Mutating a nanobody against a CATRA-associated protein

The target is a CATRA-Associated Small Protein domain-containing protein from Streptomycetaceae.

Target sequence: MRRRAVNRLRALDDWLLSAEGWARVEEVLGELNEAVAAGSNDAIDKSLAGLQAMESANRARTLPGARKTPIPADRREQRNVLVGRLTLDLNGPDGPRDQRGTHPATD

Starting nanobody, numbered sequentially along the chain: EVQLVESGGGLVQPGGSLTLSCAASGFTISGFDMAWYRQAPGKKRELVAMITSSGKTTYMKSVKGRFTISRDNAKNSVYLQMNSLRAEDTAVYYCAAFNVPTLESYWGQGTLVTVSS

Structure prediction before any mutation:
Amino acid sequence: MRRRAVNRLRALDDWLLSAEGWARVEEVLGELNEAVAAGSNDAIDKSLAGLQAMESANRARTLPGARKTPIPADRREQRNVLVGRLTLDLNGPDGPRDQRGTHPATD
Amino acid sequence: EVQLVESGGGLVQPGGSLTLSCAASGFTISGFDMAWYRQAPGKKRELVAMITSSGKTTYMKSVKGRFTISRDNAKNSVYLQMNSLRAEDTAVYYCAAFNVPTLESYWGQGTLVTVSS
Repeated sequence: MRRRAVNRLRALDDWLLSAEGWARVEEVLGELNEAVAAGSNDAIDKSLAGLQAMESANRARTLPGARKTPIPADRREQRNVLVGRLTLDLNGPDGPRDQRGTHPATD
Repeated sequence: EVQLVESGGGLVQPGGSLTLSCAASGFTISGFDMAWYRQAPGKKRELVAMITSSGKTTYMKSVKGRFTISRDNAKNSVYLQMNSLRAEDTAVYYCAAFNVPTLESYWGQGTLVTVSS
């Protein structure tokens, strides 16, 4: 679950969105940050599903002639904080929460 | 050998201050995001503060305004200034390093902070 979250967040490097699209991403990353802070796997899963689905939904909201950009630097930094937090939680001194010596759930 | 070594923990009264230090060896922190985590007895480990390689900081809600994370890349070190300490801040504090491009991560062994009257 957390490894899949990291992969989805890193995939943002491949996105092209309008300014409105990136503003929506900012909101979802904020929700994800709160979900991670609360340690709620269900809330994390919901936020990730929302993030993955919204690329196509937010494209439909782009005004005619609106310019799409790669991830802006401030959103990249917001994303990087989440990637670091998730990876450190996964690789902490105690190891992954689900256990040592077995595969973490990837799907 | 990669090491992160925390220091500066101890016993302090409520309202007091401490500065934690984290010295890195075996790698250069300049490309890494650095973080402080803490774990109180019987509780899960939680992020306290993070500072990116570019210097941007993030804090958990309960410490914002009281704690300040900083980095000194020339000394290969990271710091946590803790002010207005409360009993709830009692925990083992861990330094951590993370490199986003490679997903490398490193942890220190921790330093104990006890806030008690």

Every structure and binding outcome described here is computed rather than measured.

Q: What do T52Y and A96V do to the starting nanobody?

A: They are predicted to be very damaging. The binder's T52 hydrogen-bonds to target E77, and its A96 rests against target L88. Larger side chains may crowd either spot, but the candidate cannot be placed reliably on the target.

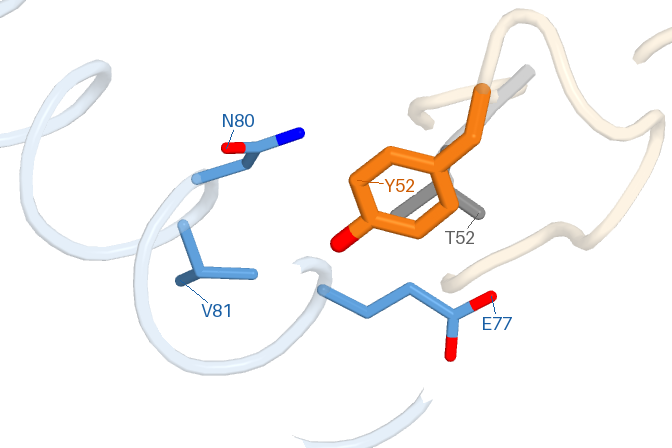
T52Y, with the old side chain in gray, the new one in orange and target E77, N80 and V81 in blue. Here and below, any dashes link polar atoms that lie close in one sampled model; only those that persist from model to model count as bonds in the text.

Q: How does the starting design respond to T58G and F98S?

A: Predicted affinity is lower, and the binding geometry is uncertain. The binder's T58 only grazes target V81, whereas its F98 covers target V83, G84, T87 and L88. Losing that nonpolar cover to a small, polar serine seems the likelier cause.

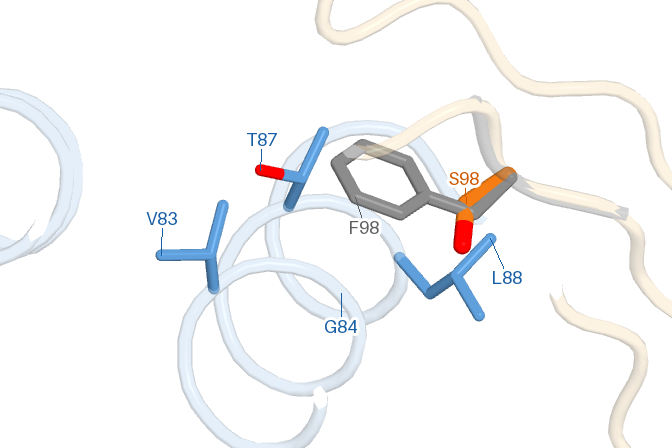
F98S overlaid on the earlier pose, beside target V83, G84, T87 and L88.

Q: What about M50Y, K56S and V100I together?

A: This candidate is predicted to bind more tightly and becomes the working design. In CDR2, Y50 keeps contact with target V81 and trades R85 for G84, while the binder's S56 hydrogen-bonds to target E77, which lysine merely leaned on. In CDR3, I100 stays against target N80 and adds a backbone hydrogen bond to target R10. Any of the three could contribute.

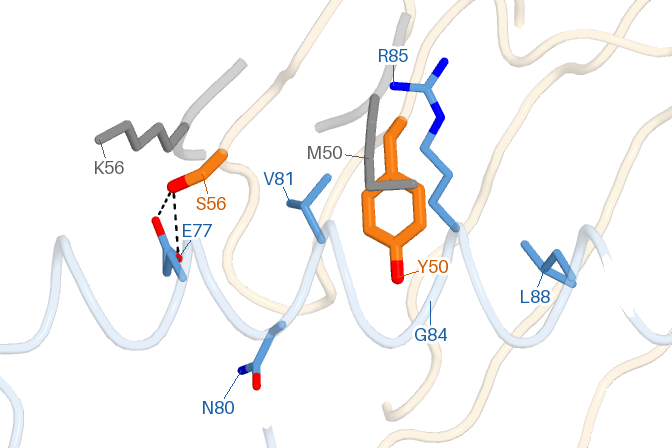
M50Y and K56S near target E77, V81, G84 and R85.

Q: What happens with D33Y and the reversal Y50M?

A: Predicted affinity is higher, so both enter the working design. In CDR1, D33 hardly reaches target N80, but tyrosine hydrogen-bonds to it and lies against both N80 and V81. The restored methionine touches only target V81, and the binder's I100 loses its backbone bond. Filling the gap at 33 plausibly helps, though the mutations are not tested apart.

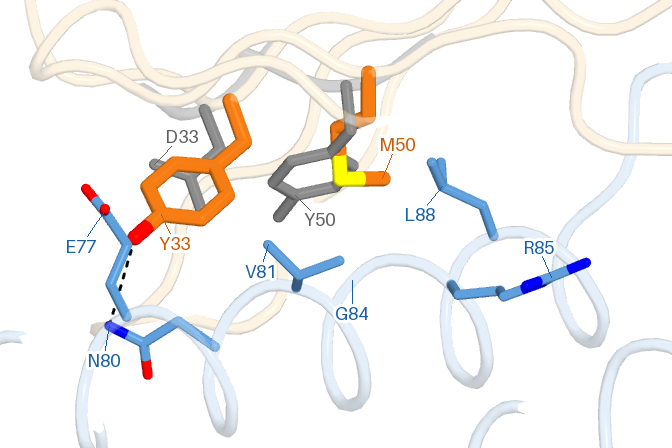
D33Y and Y50M beside target N80, V81 and G84.

Q: How does M50Y fare alongside P101S and E104T?

A: The candidate scores below the working design. The binder's Y50 reaches target G84 again, but its S101 lacks proline's backbone hydrogen bond to target R10. Nearby, binder L103 leaves target V6, and binder S105 loses its bond to target N91. Position 104 makes no lasting contact either way. Proline's rigidity may help hold CDR3 in shape.

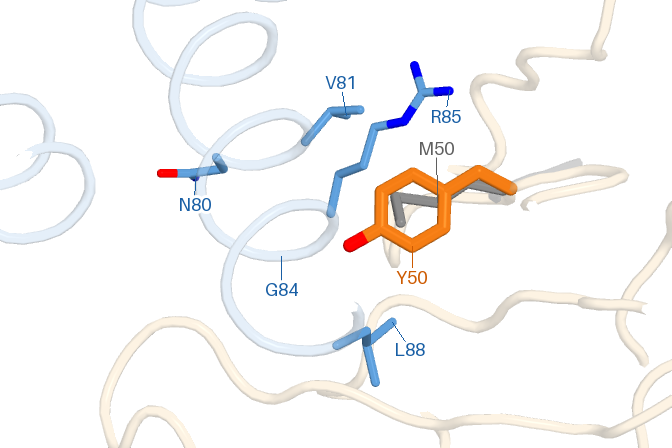
M50Y among target V81, G84, R85 and L88.

Q: What if CDR3 takes F98H, L103I and S105W?

A: The result is expected to be a much weaker binder. Of the target patch that phenylalanine covered, the more polar H98 retains only V83. The binder's I103 keeps target R10 but loses V6. Its W105 exchanges a hydrogen bond to target N91 for one to T87 and lies on G84 and N91, apparently without making up the loss.

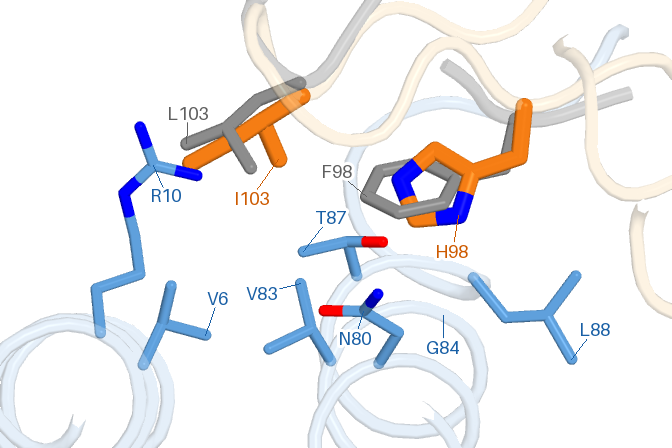
F98H and L103I with target V6, R10, V83, T87 and L88.

Q: What comes of A96M with E104Y?

A: Predicted affinity is far lower, and no dependable complex emerges. The binder's E104 has no regular partner to lose, while its A96 sits against target L88. Methionine may be too large there, which would fit the earlier result involving valine.

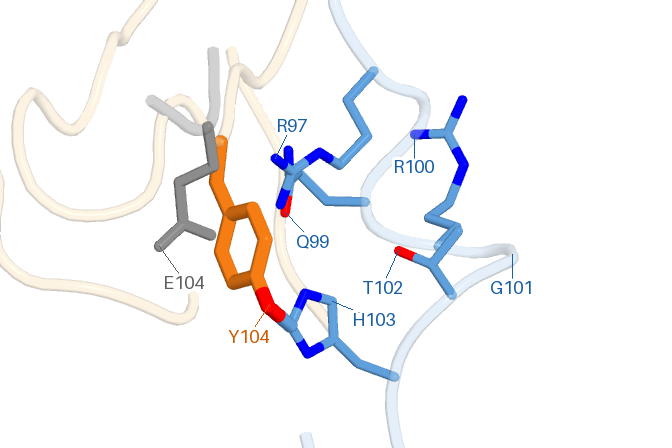
E104Y with target R97, Q99, R100 and H103.

Q: How do Y33F and F98M compare with the working design?

A: They are predicted to be tolerated, scoring about the same, and are not kept. The binder's F33 still lies on target N80 and V81 without tyrosine's hydrogen bond, suggesting that the ring matters more than the hydroxyl. Its M98 gives up target V83 but retains G84, T87 and L88.

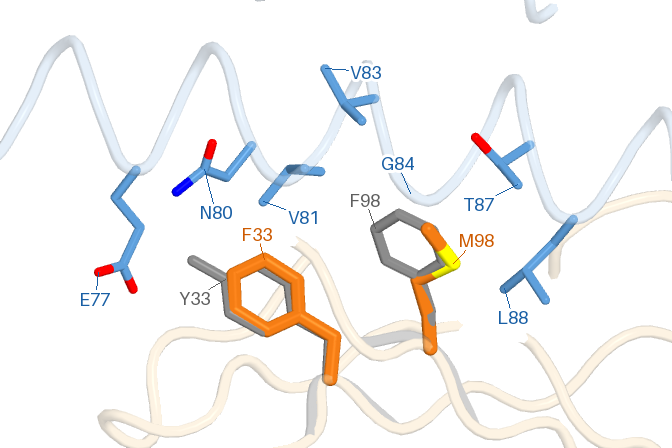
Y33F and F98M near target N80, V81, V83, T87 and L88.

Q: What is the effect of M50W and S105E?

A: This candidate is predicted to bind much more weakly. The binder's W50 extends from target V81 to G84 and L88, and its E105 keeps the hydrogen bond to target N91 while touching L88. Although binder L103 loses target V6, contacts mostly grow, so they do not explain the drop.

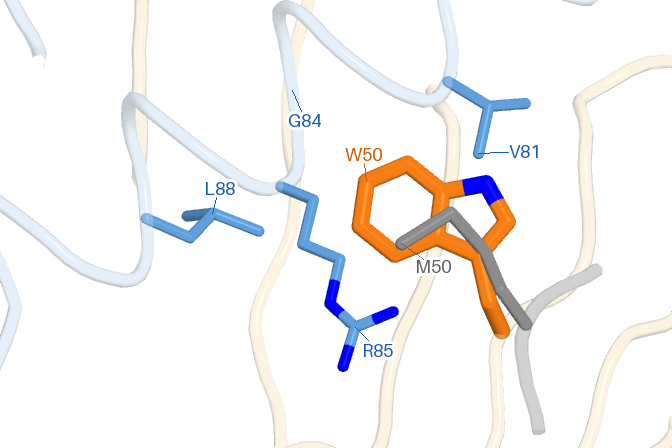
M50W beside target V81, G84, R85 and L88.

Q: And S56N paired with F98V?

A: The pair scores above the working design and is carried forward. The binder's N56 preserves the hydrogen bond to target E77 and, being longer than serine, also rests against it. Its V98 lets go of target V83 but holds G84, T87 and L88. A compact nonpolar side chain appears sufficient there, though the gain could come from either mutation.

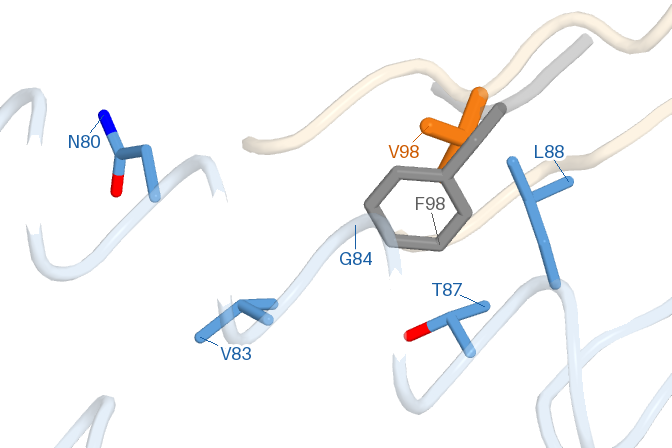
F98V facing target V83, G84, T87 and L88.

Q: Where do T52K and I100Y lead?

A: Predicted affinity is much lower. The binder's K52 forms a salt bridge with target E77, and its Y100 adds a hydrogen bond to target R79 and contact with V83. However, E77 loses its hydrogen bond from binder S54 and its packing with binder N56, and binder Y37 no longer bonds to target D89. A long lysine may disrupt a cluster better served by short polar residues.

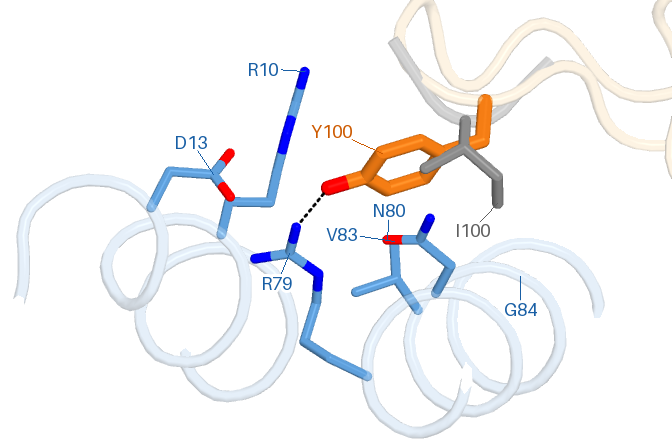
I100Y near target R79, N80 and V83.

Q: What do Y33D and S105A change?

A: The candidate is expected to be a weaker binder. Aspartate barely reaches target N80, where the ring covered N80 and V81. Alanine still touches target N91 but lacks serine's hydroxyl and its hydrogen bond. Both losses could matter.

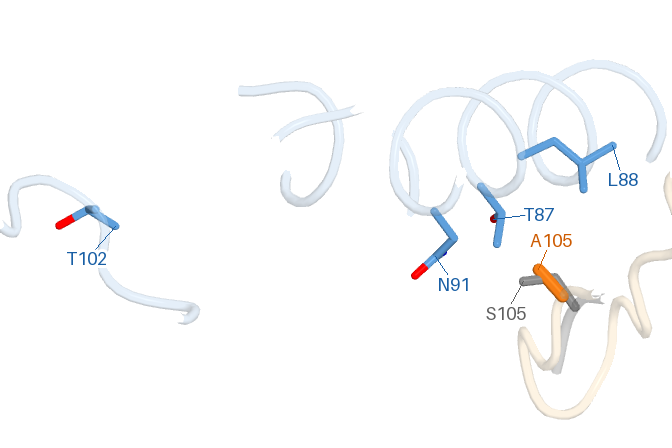
S105A with target T87, L88 and N91.

Q: How about Y33R with Y106F?

A: This pair is predicted to be severely damaging, and its placement on the target is unresolved. Since the binder's Y106 has no consistent target contact, suspicion falls on putting a flexible, charged arginine where a ring lay over target N80 and V81.

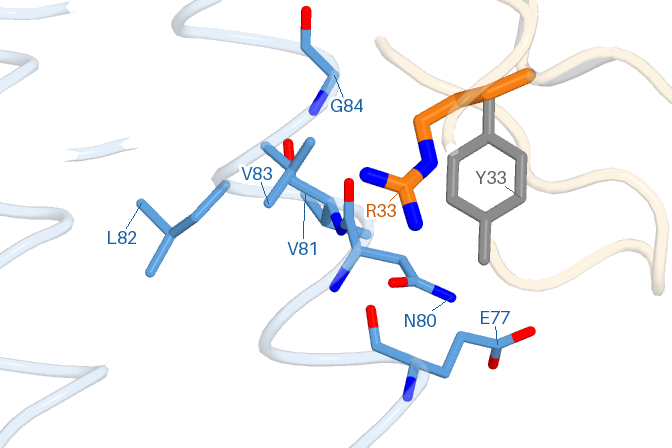
Y33R overlaid on the earlier pose, near target E77, N80 and V81.

Q: What follows from V98M and I100Q?

A: The candidate is predicted to bind more weakly. Like valine, methionine touches target G84, T87 and L88, while glutamine stays against target N80 and adds a hydrogen bond to it. The contacts offer no clear reason for the decline.

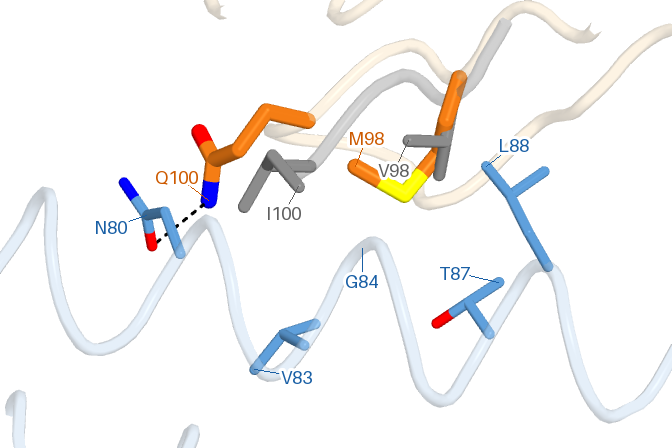
V98M and I100Q beside target N80, G84, T87 and L88.

Q: How does the working design take Y33N and M50T?

A: Predicted affinity is lower. Asparagine only brushes target N80 and V81, and threonine scarcely reaches V81. The binder's Y37 also loses its hydrogen bond to the backbone of target R85. These shorter, polar side chains probably leave the nonpolar V81 poorly covered.

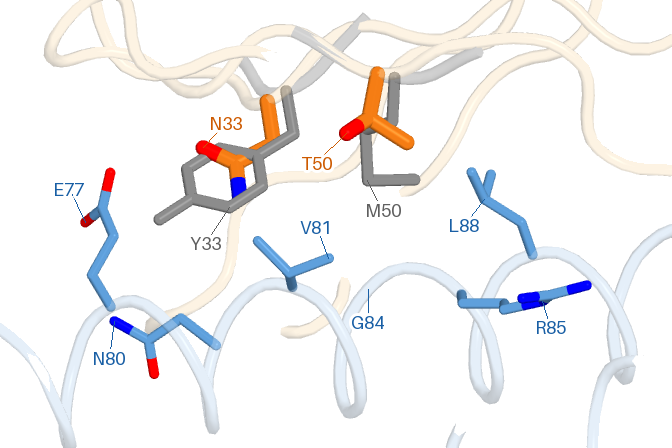
Y33N and M50T around target N80 and V81.

Q: What happens when M50Y is combined with N56S?

A: The candidate scores far below the working design. The binder's Y50 touches only target V81, as methionine does, while its S56 now hardly meets target E77. A salt bridge from binder K61 to target E34 also disappears. Both Y50 and S56 featured in an earlier gain, so their value seems to depend on their neighbors and on what they replace.

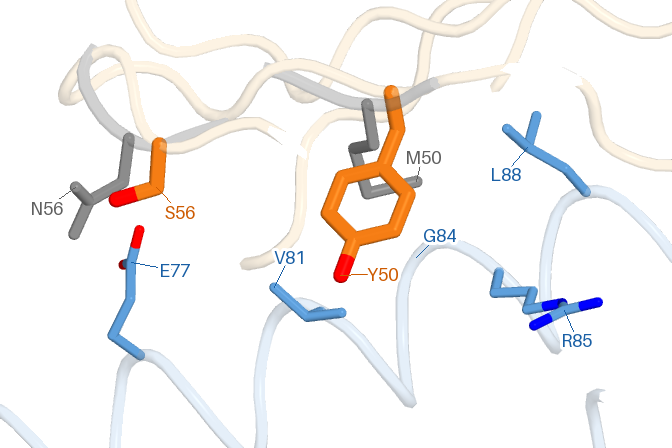
M50Y and N56S near target E77 and V81.

Q: What do Y33T and I100F bring?

A: Together they are predicted to be strongly damaging. The binder's F100 adds contact with target V83, but its T33 has no stable partner, its M50 slips off target V81 and its K61 loses the salt bridge. Uncovering target V81 may cost more than reaching V83 returns.

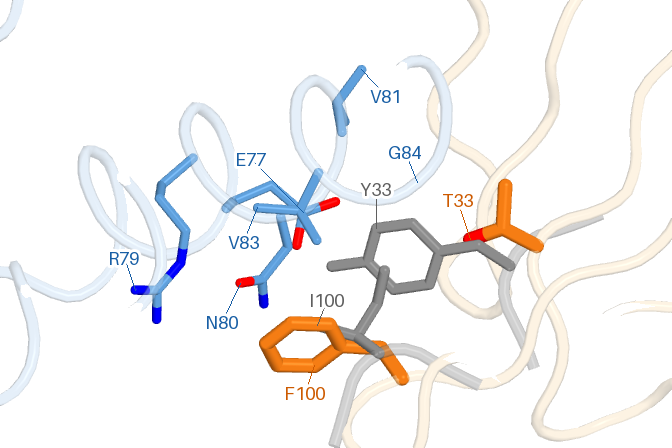
Y33T and I100F with target N80, V81 and V83.

The best design overall is the one produced by S56N and F98V. It differs from the start by D33Y, K56N, F98V and V100I, and is predicted to bind far more tightly, with a confidently modelled interface.

Final sequence: EVQLVESGGGLVQPGGSLTLSCAASGFTISGFYMAWYRQAPGKKRELVAMITSSGNTTYMKSVKGRFTISRDNAKNSVYLQMNSLRAEDTAVYYCAAVNIPTLESYWGQGTLVTVSS

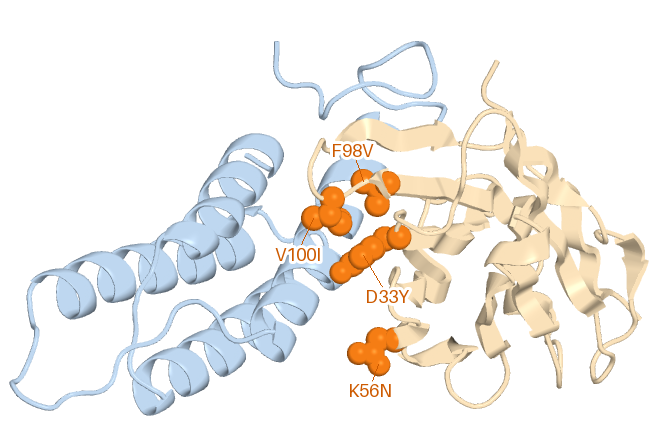
The final complex, with the target in pale blue, the binder in pale orange and side chains that differ from the start as orange spheres.

The predictions favor a binder that follows the target's helical surface from E77 to N91. At one end, short polar side chains on the binder (T52, S54 and N56) hydrogen-bond to target E77. In the middle, an aromatic ring at binder position 33 and methionine at 50 cover target V81, isoleucine at 100 meets target N80, and compact nonpolar residues at 96 and 98 fit against target L88. The binder's P101 and S105 supply hydrogen bonds to target R10 and N91. Its framework residues Y37, R45 and W107, never varied here, hold the target stretch from R85 to D94.

The predictions disfavor small or charged residues at binder position 33, polar ones at 98, and extra bulk at 52, 96 or 105, although each lesson comes from combined mutations. Above all, they favor preserving the cover on target V81 and the polar cluster around E77 over adding contacts with larger side chains.